# Designing a nanobody against a Microbacterium imperiale adhesin domain

How does a binder grip a surface rich in charged and small side chains? This site on the adhesin domain-containing protein of *Microbacterium imperiale* consists mostly of loops, with aspartate, glutamate and arginine among glycine, alanine and serine. Covering polar groups strips away their water, a cost that new interactions must repay.

Target sequence: MCVAGVVALRGSDTDLSFSGECDRVEIEGAGLDVDLSDARVATVVVRGDRIEVDLADVDALEVTGQAADIDADMIGSLSVAGDRNVVDGDEISAVSVSGNDNRVHADRLGSVEQAGDRNDIRPD

Starting nanobody: DVQLQASGGGSVQAGGSLRLSCVASQNIDNFLTIGWYRQVPGSQRERVALIIGDLISIAGSVEGRFTISRDNAKNSIYLQMNNLKPEDSAVYYCRAFDDVVYWGQGTQVTVSS

Co-folded model of the target and the binder:
Amino acid sequence: MCVAGVVALRGSDTDLSFSGECDRVEIEGAGLDVDLSDARVATVVVRGDRIEVDLADVDALEVTGQAADIDADMIGSLSVAGDRNVVDGDEISAVSVSGNDNRVHADRLGSVEQAGDRNDIRPD
Amino acid sequence: DVQLQASGGGSVQAGGSLRLSCVASQNIDNFLTIGWYRQVPGSQRERVALIIGDLISIAGSVEGRFTISRDNAKNSIYLQMNNLKPEDSAVYYCRAFDDVVYWGQGTQVTVSS
């Protein structure tokens, strides 16, 4: 499943999972419920609509699209582009948000850059 | 190509201390994350301590006992391990990430009761 350092998870309205080590996981589709809580990954990319992801630790998380719902333990760098995305973590060290109506909460939150309207980015 | 060289492992009695060093072949500021992972045989590598930008992340199991620090002039990071316990016995790896993951070869830490 991890091929040349990449796991590709694609689909619609289904549950997907990966456990193990891989440098990069790419998630693309709609209505996905993706479990990566037992994975050790460096980069996760989420593209599409209504994608739910459970993560442990990740160095870089990129979210594009709409209505993602992502839980993580630790995120190094978070980039959110799009609307109505929700990201919760224990620690998020750097956040860049563009788009509208996004929510990013973490127990420990580092630097924040944001553009767009009605974004809620703050420590819990 | 980035190279990471870890050193400082060894054997110590429980309650003792060790200091691990990791020397990178380039400037530490080039990495988004750099720090320490450890692995017990038969288990997956687990995070111990990371430097992420200006923040430090410490695993709960070692909080209050381990401290990570950096010396940019020497392209080095350090892990100070105090009050060591038998469950801290593992191979400790230096790891860095800039857009690609880099691993050092690891250094063995053995804590006897």

Every structure and every effect on binding described here comes from computation, not experiment. Residues are numbered sequentially along each chain, not by an antibody scheme. Each trial modifies the baseline, the best design so far.

## Trial 1: L32T

The binder's Leu32, in CDR1, rests against target Ser77. With threonine there, the design ranks about the same, and the baseline stays. Thr32 only grazes target Asp59 and Ser77, which suggests that leucine's packing contributes little.

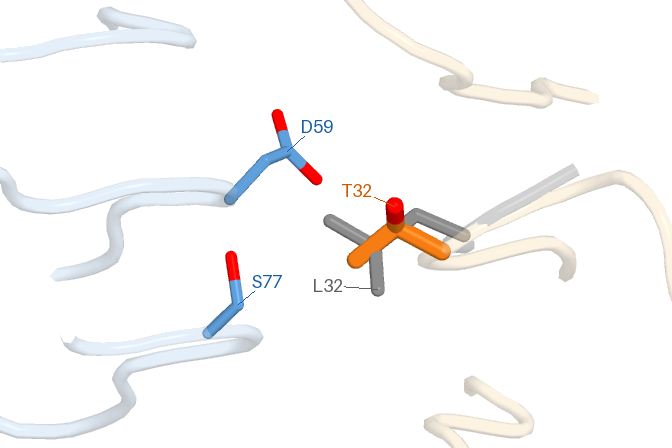
L32T near target Asp59 and Ser77, with the old side chain gray, the new one orange and target residues blue. The close-ups each come from a single predicted structure, whose polar contacts are dashed; the discussion ignores those that don't recur across predictions.

## Trial 2: L32Q and D99G

Binder Leu32, against target Ser77, becomes glutamine, while Asp99 in CDR3, which has no lasting target contact, becomes glycine. The pair ranks better and is carried forward. Gln32 hydrogen-bonds to target Ser77 and the Asp59 backbone, although binder Thr33 loses its bond to Asp59. The new bonds plausibly help, but this trial cannot separate the changes.

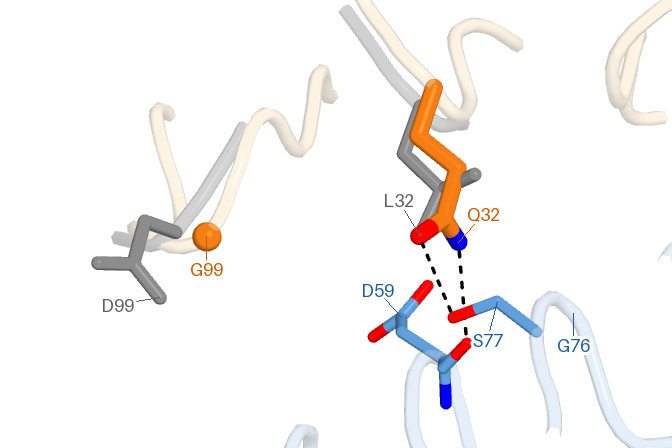
L32Q and D99G, with target Asp59, Gly76 and Ser77.

## Trial 3: R95D

Arg95, in the binder's CDR3, forms a salt bridge with target Asp59. Aspartate in its place ranks far worse. The model finds no reliable binding arrangement, probably because an attraction gives way to repulsion between carboxylates.

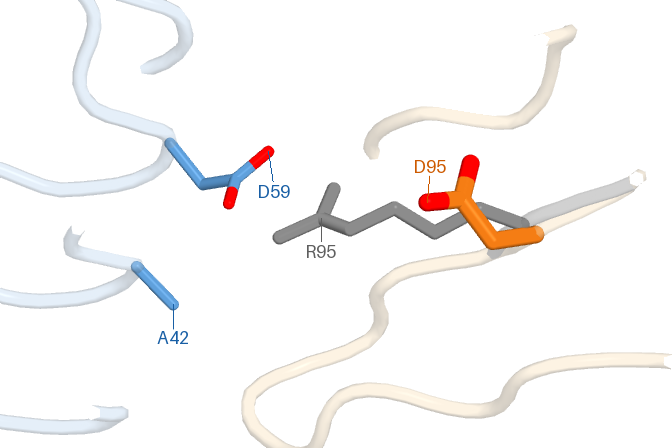
R95D laid onto the earlier design's pose, near target Ala42 and Asp59.

## Trial 4: L55G and S57A

In the binder's CDR2, Leu55 touches target Ser93 and Ser57 hydrogen-bonds to target Glu91. Trimming them to glycine and alanine makes binding far less likely, by the model. The variant cannot be placed with confidence. Lost packing, the missing hydroxyl or a looser loop could each be responsible.

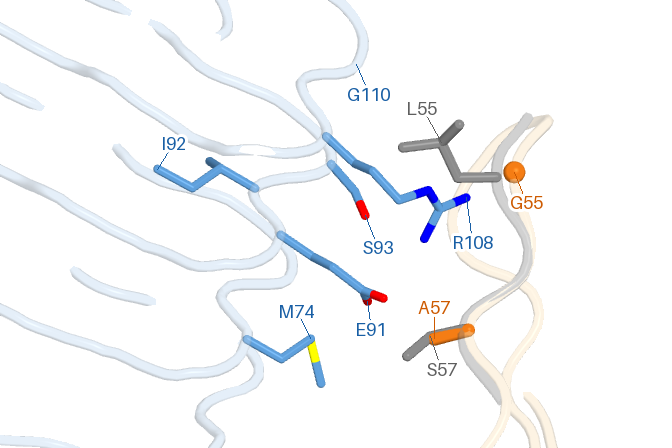
L55G and S57A laid onto the earlier design's pose, near target Glu91, Ser93 and Arg108.

## Trial 5: L55F

Binder Leu55, touching target Ser93, now becomes phenylalanine. This design ranks far better and becomes the baseline. The ring lies against target Glu91, Ser93, Arg108 and Gly110, while contact with target Met74 passes from binder Ile52 to Arg47. A broad, flat ring likely suits this patch because it can cover small residues and the hydrocarbon portions of charged ones.

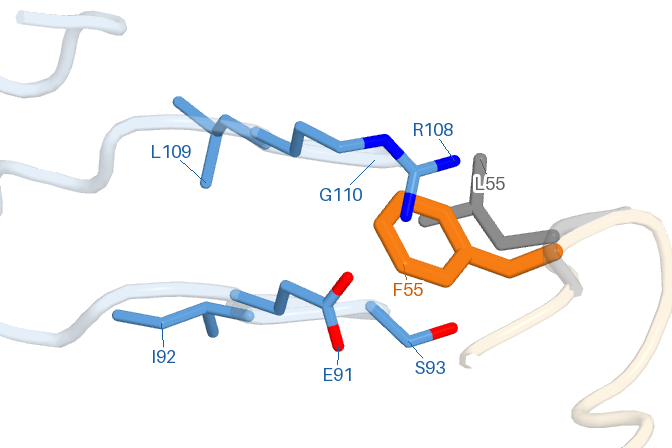
L55F beside target Glu91, Ser93, Arg108 and Gly110.

## Trial 6: F55Y and F97I

Binder Phe55 gains a hydroxyl over that same patch. Phe97 in CDR3, which covers target Ala42, Asp59 and Ala60, becomes isoleucine. The result ranks far worse, and its placement is uncertain. Burying the hydroxyl may be costly, or isoleucine may be a poor substitute for a flat ring.

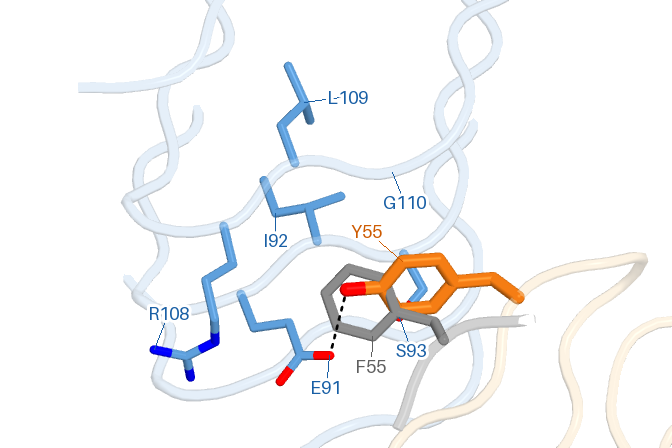
F55Y beside target Glu91, Ser93, Arg108 and Gly110.

## Trial 7: R95M

Methionine replaces binder Arg95, the salt-bridge partner of target Asp59. By the model, the variant is far less likely to bind, and no dependable complex emerges. Methionine is long and flexible but neutral, so reach alone appears insufficient.

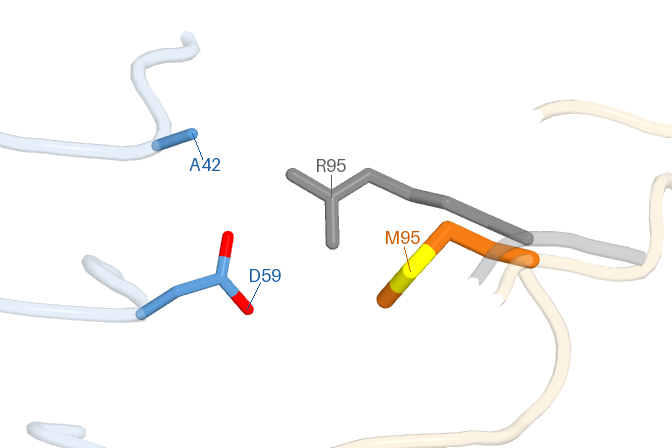
R95M laid onto the earlier design's pose, near target Ala42 and Asp59.

## Trial 8: S57N

Binder Ser57, hydrogen-bonded to target Glu91, becomes asparagine. The design ranks worse. Asn57 keeps the bond and also presses against Glu91, but binder Phe55 loses contact with that residue and binder Arg47 leaves target Met74. The larger amide seems to preserve the bond at the expense of nearby packing.

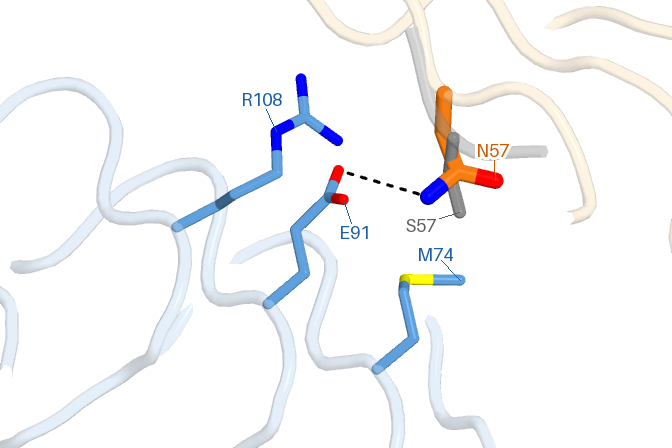
S57N with target Met74, Glu91 and Arg108.

## Trial 9: I56Q and F97E

Binder Ile56, whose backbone hydrogen-bonds to target Arg108, becomes glutamine. Binder Phe97, over target Ala42, Asp59 and Ala60, becomes glutamate. Together they rank far worse, with no convincing placement. A carboxylate near Asp59 is a reasonable suspect, though the change at 56 may also disturb CDR2.

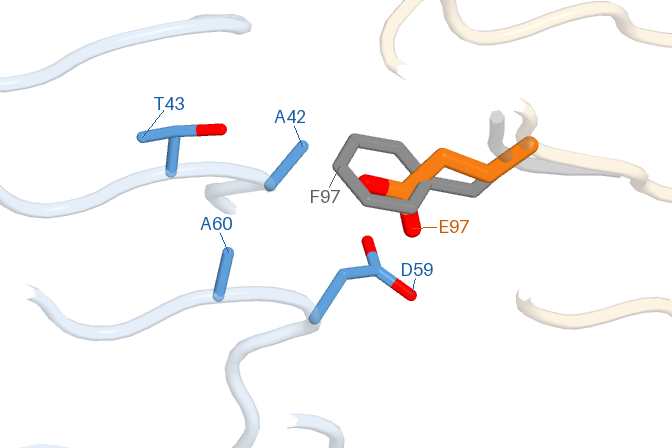
F97E laid onto the earlier design's pose, near target Ala42, Asp59 and Ala60.

## Trial 10: S57Y

Tyrosine replaces binder Ser57, the hydrogen-bond partner of target Glu91. Predicted binding becomes far less likely. Tyr57 only brushes Glu91, and target Arg108 loses both its packing with binder Phe55 and its bond to the Ile56 backbone. The ring probably carries the hydroxyl too far out and displaces its neighbours.

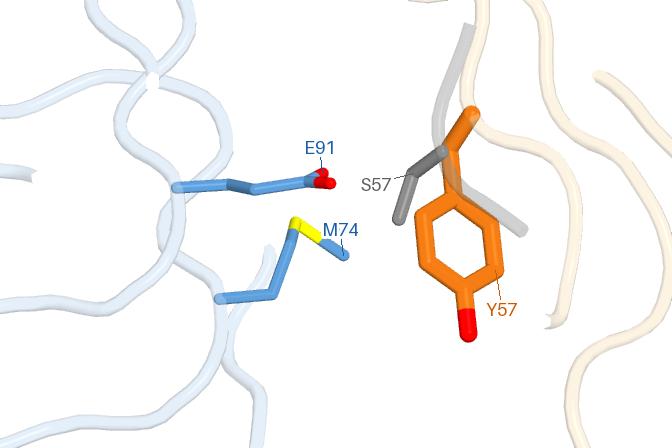
S57Y with target Met74 and Glu91.

## Trial 11: R95I

Binder Arg95, paired with target Asp59, becomes isoleucine. This ranks far worse, and the model cannot settle on a bound position. Aspartate, methionine and isoleucine differ in shape but all lack positive charge, which points to the lost salt bridge as the shared cause.

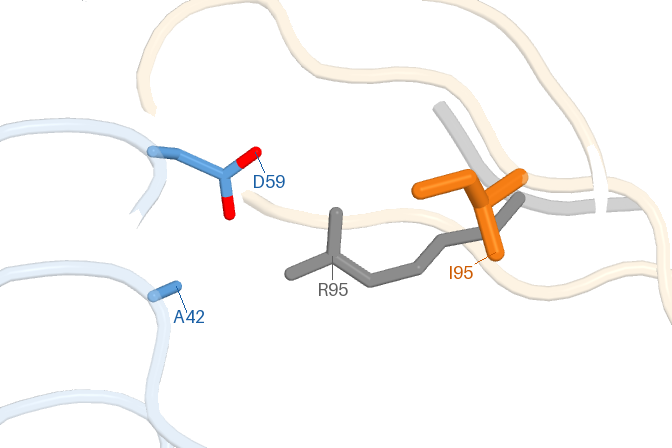
R95I laid onto the earlier design's pose, near target Ala42 and Asp59.

## Trial 12: S57M and F97S

Binder Ser57, bonded to target Glu91, becomes methionine, and binder Phe97, on target Ala42, Asp59 and Ala60, becomes serine. The combination ranks far worse and yields no trustworthy complex. One change removes a hydrogen-bonding group and the other a packing surface, so either could explain the drop.

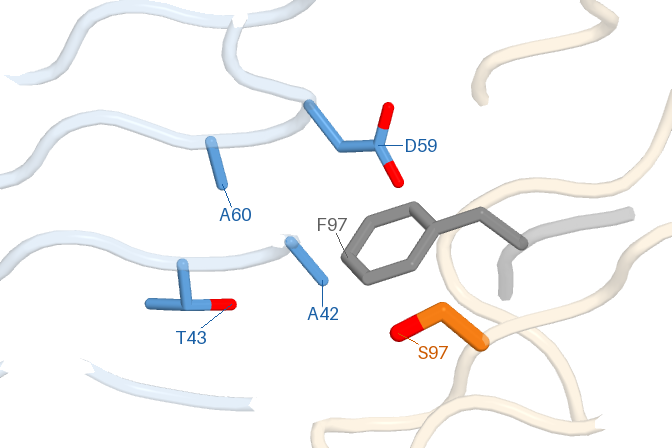
F97S beside target Ala42, Thr43, Asp59 and Ala60.

## Trial 13: I58Y

Ile58, in the binder's CDR2, makes no persistent contact with the target. Tyrosine here ranks better and joins the baseline. Tyr58 has no stable target partner either, so the contacts do not explain the gain.

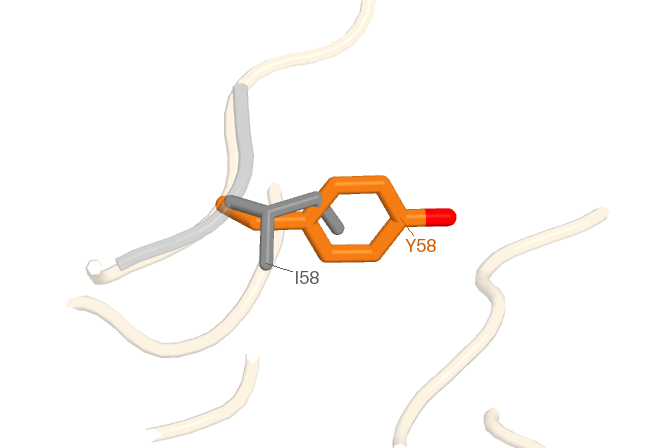
I58Y, with no target residue close enough to be drawn.

## Trial 14: S57F

Binder Ser57 trades the hydroxyl that bonds to target Glu91 for a phenyl ring. The variant ranks far worse. Phe57 lies against target Met74 instead, as does binder Ile52, and binder Gln44 exchanges its contacts with target Gly20 and Asp38 for a hydrogen bond to Arg40. The added packing apparently cannot repay the lost bonds.

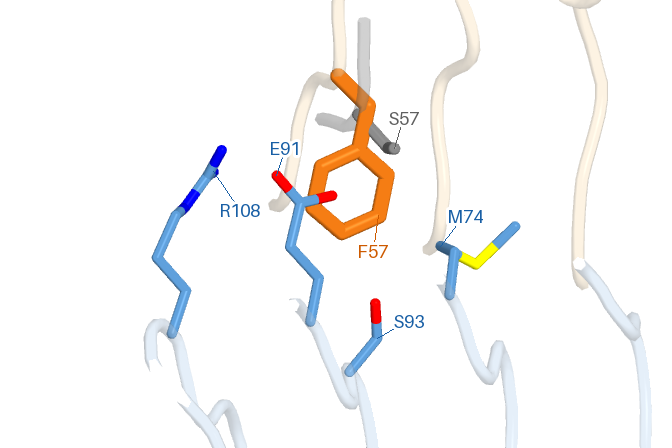
S57F with target Met74, Glu91, Ser93 and Arg108.

## Trial 15: F55L

Binder Phe55, spanning target Glu91, Ser93, Arg108 and Gly110, returns to leucine. The model rates this design far less likely to bind. Leu55 reaches only Ser93, supporting the inference that the ring's wider coverage matters, with Tyr58 present too.

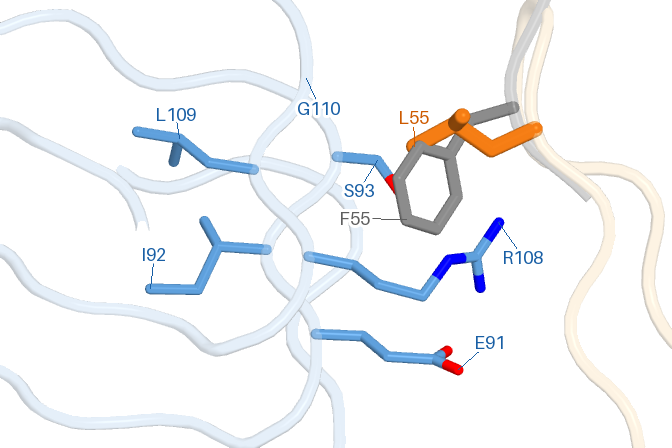
F55L beside target Glu91, Ser93, Arg108 and Gly110.

## Trial 16: Q32S

Binder Gln32 hydrogen-bonds to target Ser77 and the Asp59 backbone. Shortened to serine, it gives a design that ranks worse. Ser32 holds no steady contact, although binder Thr33 regains its bond to Asp59. Serine, like threonine earlier, is probably too short to bridge these partners.

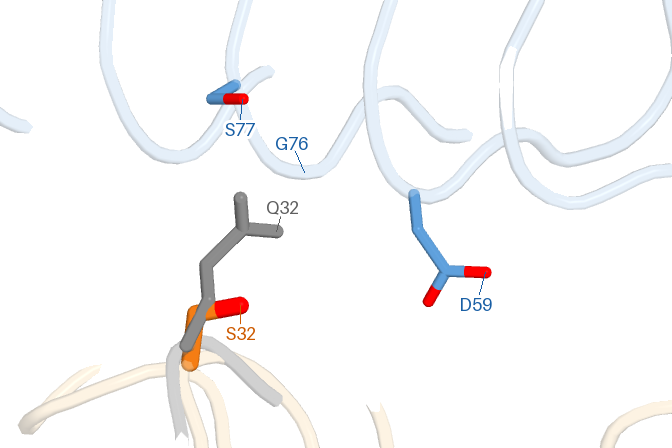
Q32S with target Asp59, Gly76 and Ser77.

## Trial 17: I52R

Ile52, in the binder's CDR2, sits against target Gly76 and Ser93. Arginine here ranks far worse. Arg52 keeps those contacts and adds a salt bridge to target Asp59, but binder Gln44 loses target Gly20 and Asp38, and binder Arg47 loses its packing against target Asp57. Accommodating another arginine near Asp59 may shift the binder enough to outweigh the new bridge.

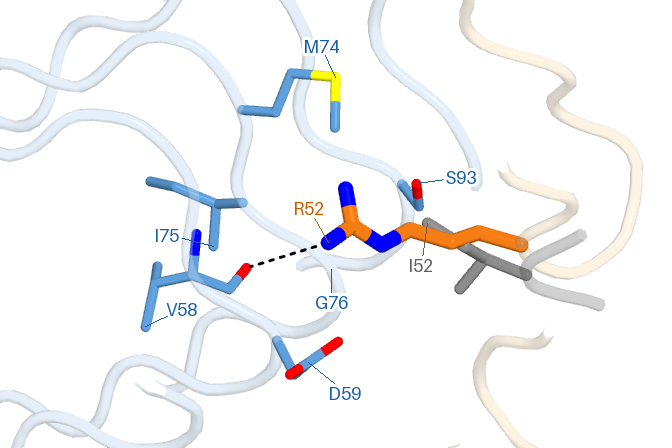
I52R with target Asp59, Gly76 and Ser93.

## The resulting design

The best design is the baseline from trial 13, carrying L32Q, L55F, I58Y and D99G. It ranks far better than the start, and its interface is predicted with confidence.

Its sequence: DVQLQASGGGSVQAGGSLRLSCVASQNIDNFQTIGWYRQVPGSQRERVALIIGDFISYAGSVEGRFTISRDNAKNSIYLQMNNLKPEDSAVYYCRAFDGVVYWGQGTQVTVSS

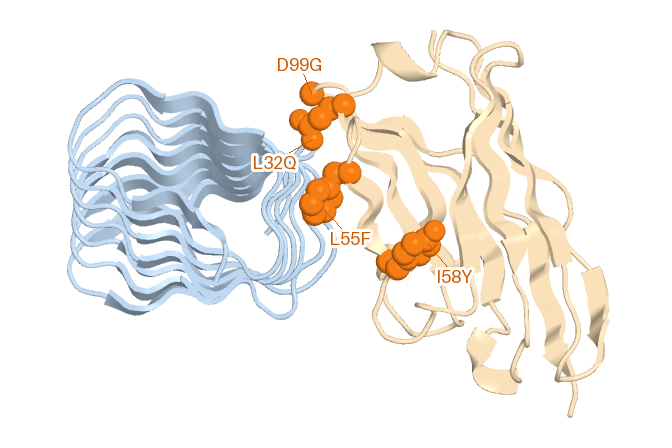
The whole final complex, with the target pale blue, the binder pale orange and side chains that differ from the start as orange spheres.

## What this target wants from a binder

The predictions favor complementary charges, most clearly binder Arg95 opposite target Asp59. In the final model, framework residues Arg45, Glu46 and Arg47 also pair with target Glu21, Arg40 and Asp57, respectively, though no trial varies them.

For packing, they favor phenylalanine at binder position 55, over target Glu91, Ser93, Arg108 and Gly110, and isoleucine at 52. Binder Phe97 seems worth keeping, but it is only ever changed alongside another residue.

For hydrogen bonds, the preferred side chain fits the gap: a long glutamine at binder position 32 to reach target Ser77 and the Asp59 backbone, and a small serine at 57 beside target Glu91. Binder Tyr58 is favored for reasons that remain unclear, and the separate effect of Gly99 is unknown.

The predictions argue against neutral or acidic replacements at binder position 95, added bulk at 57, smaller side chains at 55 or 32, and arginine at 52. A new contact has to be weighed against the contacts it displaces.